Engineer: The target is a DUF3347 domain-containing protein from Bacteroidota: MKKYIITALFSLFAIASVSAQLKSDAQVSKLYQNYISIKDALASDNADKTSKAATEFIKTASAIDYKILSEGNVNTLKKDATAISNASDIAVQRETFFNLSDNMIALTKQFKISANPVFVQYCPMADGSWLSNEKKIINPYYGSSMLSCGSVKSEIK

The starting design is an 88-residue minibinder: QEEKELNKEQQKEQKMKKKRRKMKKPMAKPFMKLMKRYMRRRSRRNRRNGNGNNEEELLKEYKREKQLFPEIFEILWELMMRRIERRR

The predicted pose of the binder on its target:
């Protein structure tokens, strides 16, 4: 009797843990979508679109439950996105984007951020990485100056 | 406790990457100037040797070279930086 009660409690705990993980993945997935909007705006050399996309990223990050992402992690992401949002110079936005990209890549190790494959891409000349929904290289650090600088480093399924 | 360790490791890695980028950054602009000059000379040679009066075909060739130019820069830049790092 005690053995069956312990087994039942363990099973309920396992089910609750899976449900919490799915909710966590969905909130981080929305953050990833906002990240992609920032990346695409940078690749298009558009500082205004980059700032607006960073504002949406901040809104999403502010809504994430601190039980899902620690207060320190959320504040770090918001600090970078705020610096991007407030800058009028695309070079300043790109300089900050290095850390934002690295932090988003780190999140892929804990969360399933997309139902579709995600690609880690890297440009040695920029010495910078980013995430993309497609294999085609569209470089956010150089934009039109060197739009195709980079290669796919890994795929996250 | 594991989350705190991952954040600390991530922060250390970001600082190291920023330092590496600062080291590479002064070399990017002179290197790009040199490669742009090389590509302009190559483009002028192609126009002199080309038998194409077709502007569409010339524009197509120019777009192709422009697309390949950044990839060539990336490859040569990476090889150059590896050579510099080995000498240290």
């Amino acid at each position: 009797m005690k053995k069956y009660i312990i087994t039942a409690l363990f099973s309920l705990f396992a089910i609750a843990s899976v449900s919490a993980q799915l909710k966590s993945d969905a909130q981080v997935s929305k953050l990833y979508q906002n990240y992609i909007s920032i990346k695409d705006a940078l690749a298009s050399d558009n500082a205004d679109k980059t700032s607006k996309a960073a504002t949406e990223f901040i809104k999403t990050a502010s809504a994430i439950d601190y039980k899902i992402l620690s207060e320190g992690n959320v504040n770090t992401l918001k600090k970078d996105a705020t610096a991007i949002s407030n800058a009028s110079d695309i070079a300043v936005q790109r300089e900050t984007f290095f850390n934002l990209s690295d932090n988003m890549i780190a999140l892929t190790k804990q969360f399933k951020i997309s139902a579709n494959p995600v690609f880690v891409q890297y440009c040695p000349m920029a010495d910078g990485s980013w995430l993309s929904n497609e294999k085609k290289i569209i470089n956010p650090y150089y934009g039109s100056s060197m739009l195709s600088c980079g290669s796919v480093k890994s795929e996250i399924k | 406790q594991e989350e705190k360790e991952l954040n600390k490791e991530q922060q250390k890695e970001q600082k190291m990457k920023k330092k590496r980028r600062k080291m590479k950054k002064p070399m990017a602009k002179p290197f790009m100037k040199l490669m742009k000059r090389y590509m302009r000379r190559r483009s002028r040679r192609n126009r002199r040797n080309g038998n194409g009066n077709n502007e569409e075909e010339l524009l197509k060739e120019y777009k192709r070279e422009k697309q390949l130019f950044p990839e060539i820069f990336e490859i040569l830049w990476e090889l150059m930086m590896r050579r510099i790092e080995r000498r240290r």

Where does it sit?

Analyst: Its opening loop and first helix run along the target's Asn73, Asn99, Asp102 and Asn103, then reach Asp127. Both binder helices meet a target loop region containing Pro124, Met125 and Met146. All structures and binding outcomes here are computed, not measured.

Engineer: Each variant is compared with the parent, the best design so far. Is E3Y with Q10M predicted to bind worse?

Analyst: No, comparably, so the parent stays. In the binder's loop, Tyr3 reaches further than glutamate, hydrogen-bonding to the target's Ile68 backbone and touching Leu69 and Asn73. Met10 rests against the target's Asp102 but loses glutamine's hydrogen bonds there and to Asn103. Gain and loss may cancel.

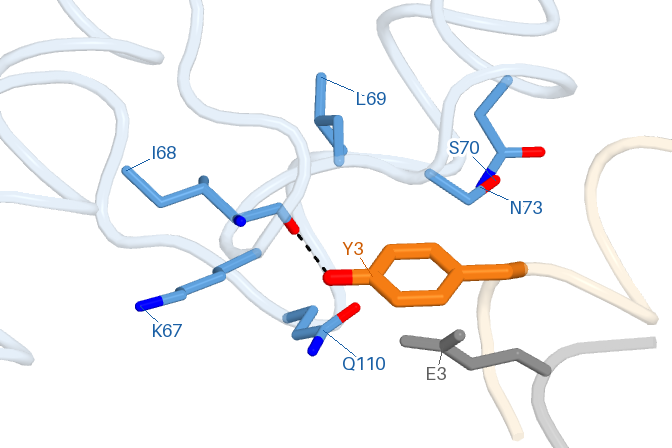
E3Y near the target's Ile68, Leu69 and Asn73, with the old side chain gray, the new one orange and target residues blue. In every panel, a dashed line is a polar contact in that particular model; the text goes by what most predictions agree on, which may be fewer bonds.

Engineer: Is the L6F variant predicted to be the better binder?

Analyst: Yes, and it becomes the parent. Leu6, in the opening loop, has no lasting contact. Phe6 settles among the target's Asn73, Thr76, Leu77, Asn103, Ala106 and Leu107, and its backbone hydrogen-bonds to Asn73. The broad ring probably covers this partly hydrophobic patch better.

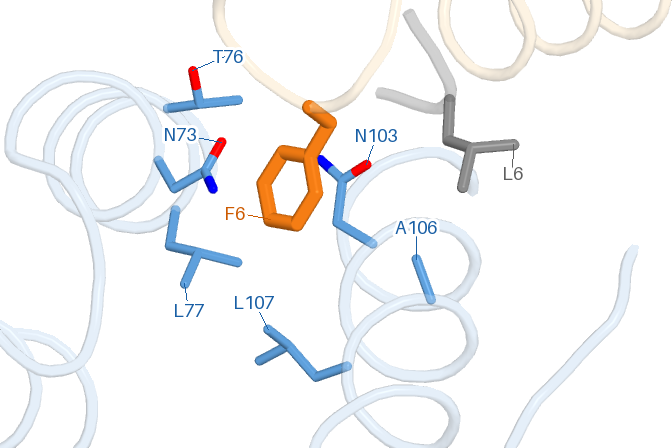
L6F with the target's Asn73, Thr76, Leu77, Asn103, Ala106 and Leu107, the old binder overlaid on the new pose.

Engineer: Weaker or stronger with R20S?

Analyst: Weaker, by prediction, so it is dropped. Arg20, on the first helix, forms a salt bridge with the target's Asp127. Short, neutral serine cannot replace that, which may explain the result, though the variant's placement is too uncertain to read contacts from.

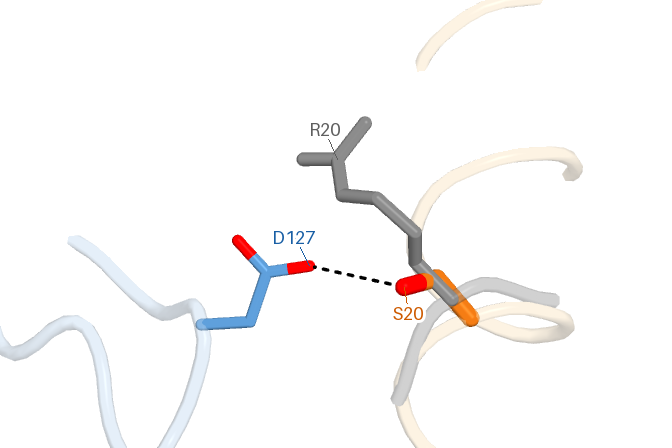
R20S beside the target's Asp127.

Engineer: Does F73K make predicted binding worse?

Analyst: Yes, so the parent stands. The binder's Phe73, on the second helix, lies against the target's Met125 and Met146. The lysine variant has no reliable placement, but a charge plausibly suits those greasy methionines poorly.

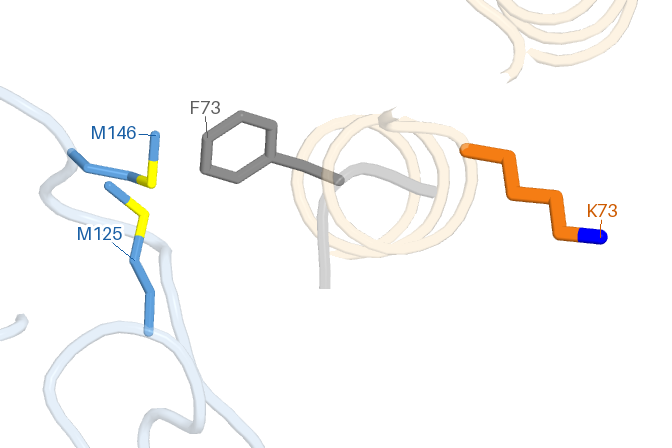
F73K near the target's Met125 and Met146, the variant overlaid on the parent's pose.

Engineer: Is Q10H with E78R predicted to do better?

Analyst: No, about the same, and neither is kept. His10 retains the hydrogen bond to the target's Asn103, but leans on Asp102 instead of bonding to its backbone. Arg78 loses glutamate's contact with the target's Pro124. The pose also shifts, so the separate effects are unclear.

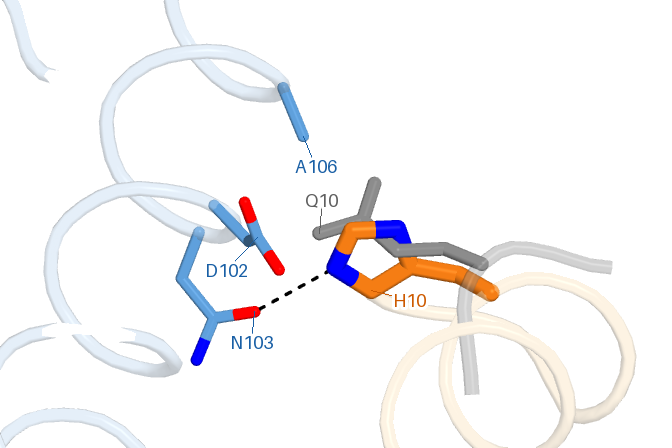
Q10H with the target's Asp102, Asn103 and Ala106.

Engineer: Weaker or stronger with P70M?

Analyst: Much stronger in the prediction, making this the parent. Pro70, on the second helix, touches the target's Ser148, whereas Met70 reaches Pro124, Cys149 and Gly150. The long, flexible side chain likely fits that loop surface better, and removing proline may ease the helix. The binder's Lys24 also regains a salt bridge to the target's Asp127.

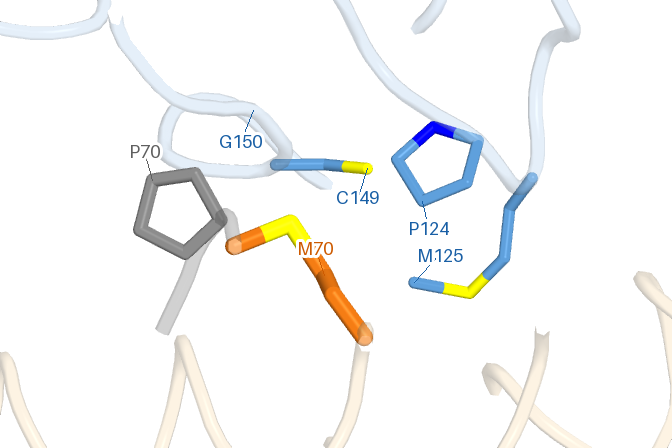
P70M with the target's Pro124, Met125, Cys149 and Gly150, the old binder overlaid on the new pose.

Engineer: Is E5I expected to bind worse?

Analyst: No, comparably, so it is left out. The loop's Glu5 touches the target's Asn73, and Ile5 adds Ala106, Leu107 and Gln110. It gains a backbone hydrogen bond to Asn73 while the binder's Phe6 loses one, so this may be partly a trade.

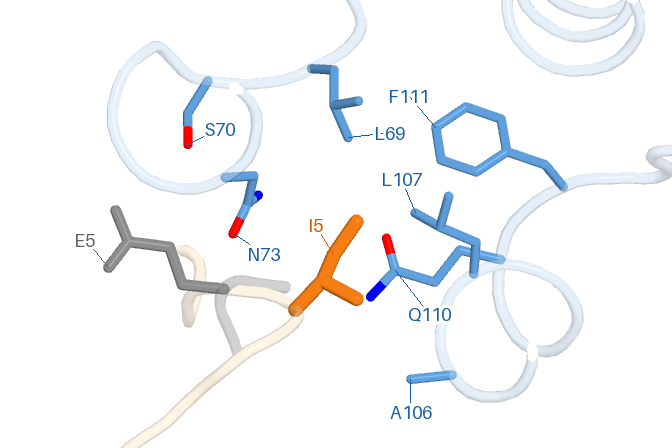
E5I near the target's Asn73, Ala106, Leu107 and Gln110.

Engineer: Does M35Q with E74R give a better predicted binder?

Analyst: No, a far worse one, and both are discarded. On the first helix, Gln35 swaps methionine's contact with the target's Met146 for Ser145 and a hydrogen bond to the Ser144 backbone. On the second, Arg74 loses glutamate's contact with the target's Pro124. The pose shifts, and the binder's Phe6 leaves the target's Asn73 and Thr76. Lost packing is a plausible cause, but neither change can be singled out.

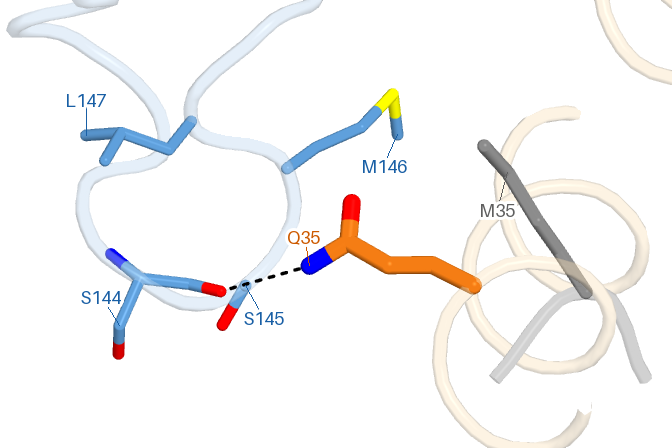
M35Q with the target's Ser144, Ser145, Met146 and Leu147, the old binder overlaid on the new pose.

Engineer: And F73H, weaker or stronger?

Analyst: Far weaker, as modelled, so phenylalanine stays. In this parent it covers the target's Pro124 and Met125, while histidine keeps only Met125. The binder's Ala28 and Phe31 lose Met125 too. A smaller, more polar ring seems unable to hold this hydrophobic cluster together.

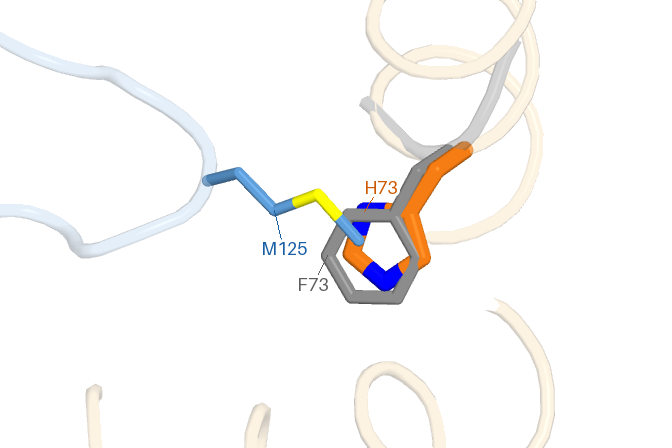
F73H beside the target's Met125, the old binder overlaid on the new pose.

Engineer: Is K4H with K18Q predicted to be worse?

Analyst: No, similar, and the parent remains. The loop's His4 makes the same backbone hydrogen bond to the target's Asn73 as lysine does. On the first helix, Gln18 turns a faint contact with the target's Glu95 into a hydrogen bond, with no evident benefit.

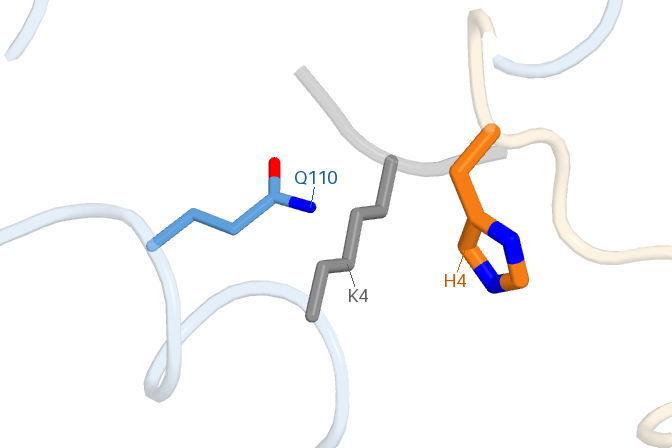
K4H near the target's Gln110.

Engineer: Is Q10H with K66I predicted to be better?

Analyst: Yes, and both carry forward. His10 keeps glutamine's hydrogen bond to the target's Asn103 and adds packing against Asp102. On the second helix, Ile66 still touches the target's Ser148 but lacks lysine's hydrogen bond to it. The binder's Gln14 and Lys36 gain hydrogen bonds to the target's Asn99 and Ser145, respectively. Q10H brings no gain alongside E78R, but that involves another parent, so the credit stays with the pair.

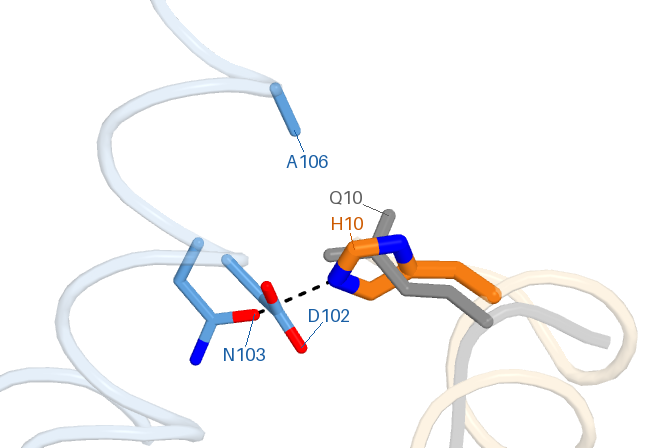
Q10H with the target's Asp102, Asn103 and Ala106.

Engineer: Weaker or stronger with E5I on this parent?

Analyst: Neither, by prediction, so glutamate stays. Glu5 only grazes the target's Ser70 and Asn73, while Ile5 again meets Ala106, Leu107 and Gln110. The contacts do not explain why this extra packing brings no gain.

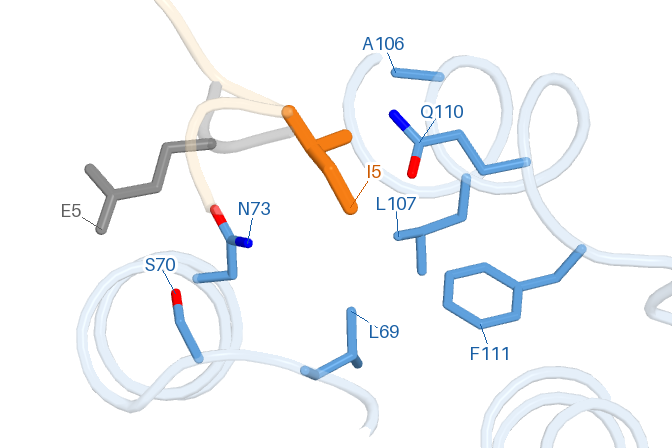
E5I near the target's Ala106, Leu107, Gln110 and Phe111.

Engineer: Is Q1H modelled as worse?

Analyst: No, about level, and it is not kept. Gln1, at the binder's tip, just brushes the target's Lys67, and histidine has no persistent contact. There is probably little to lose.

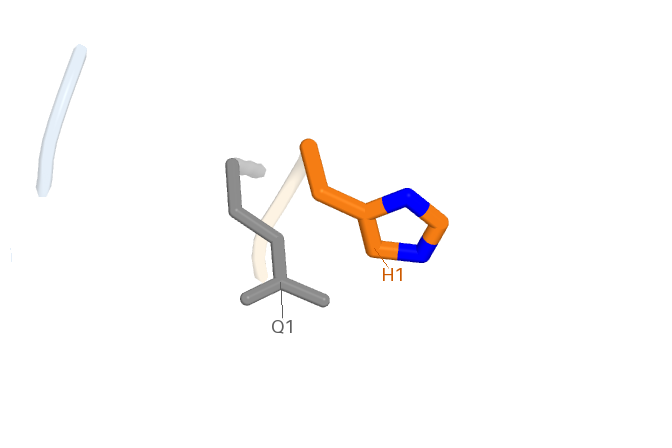
Q1H, with no target residue close enough to draw.

Engineer: Does Y62E improve predicted binding?

Analyst: No, it is comparable, leaving the parent in place. Tyr62, on the second helix, skims the target's Ser148, and glutamate loses even that. The position appears peripheral.

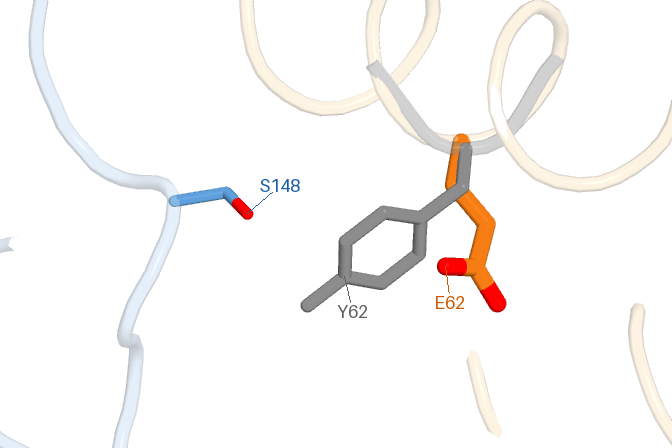
Y62E near the target's Ser148.

Engineer: Weaker or stronger with E5K and F73G?

Analyst: The prediction is far weaker, so both are dropped. Lys5 loses only glutamate's faint contacts, but Gly73 gives up the target's Pro124 and Met125 entirely. The binder's Phe6 also leaves the target's Asn73, Thr76 and Leu77. The other Phe73 variants make the missing ring the likelier cause, though E5K may contribute.

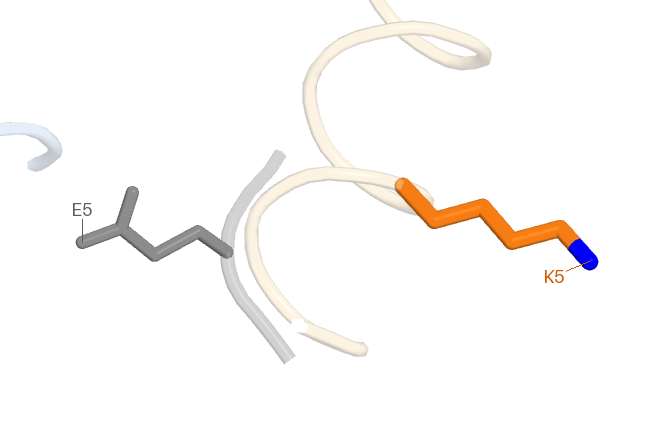
E5K, the old binder overlaid on the new pose, with no target residue close enough to draw.

Engineer: Is F31Y with E65V expected to be worse?

Analyst: No, comparable, and neither is adopted. On the first helix, Tyr31 lies against the target's Met125 as phenylalanine does, so the hydroxyl seems tolerated. Position 65, on the second helix, stays clear of the target with either residue.

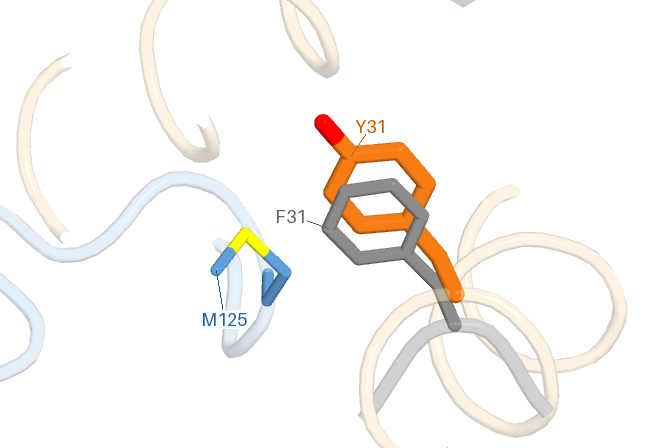
F31Y beside the target's Met125.

Engineer: Which design is best overall?

Analyst: The one carrying L6F, Q10H, K66I and P70M. It is predicted to bind far better than the start, with a confidently modelled interface.

Its sequence is: QEEKEFNKEHQKEQKMKKKRRKMKKPMAKPFMKLMKRYMRRRSRRNRRNGNGNNEEELLKEYKREIQLFMEIFEILWELMMRRIERRR

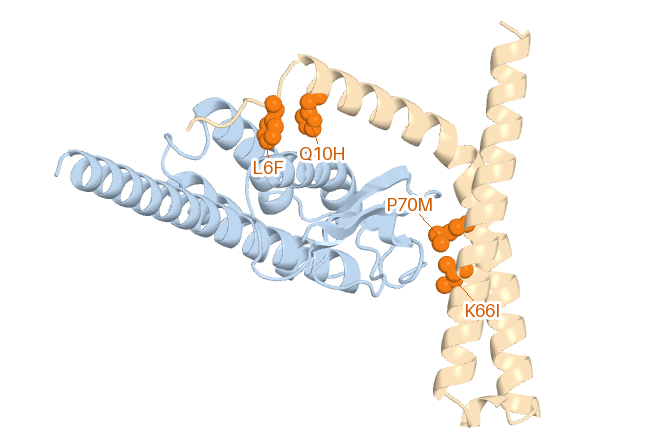
The final complex, with the target pale blue, the binder pale orange and side chains that differ from the start as orange spheres.

Engineer: What does this target want from a binder?

Analyst: The predictions favor hydrophobic anchors at two patches. Binder position 6 wants a broad ring against the target's Leu77, Ala106 and Leu107. Around the target's Pro124, Met125 and Met146, they favor a long nonpolar side chain at binder position 70 and phenylalanine at 73, supported by Phe31, Met32 and Met35.

Between the patches, the favored design is polar. The binder's His10 and Gln14 hydrogen-bond to the target's Asn103, while its Lys17 pairs with the target's Asp102, and its Arg20 and Lys24 with Asp127. His10 and Ile66 are favored only as a pair.

The predictions argue against charged, polar or tiny replacements for the binder's Phe73, losing the long positive side chain at 20, and combining M35Q with E74R. Extra contacts at binder positions 3, 5 and 18 bring no clear predicted gain in these variants.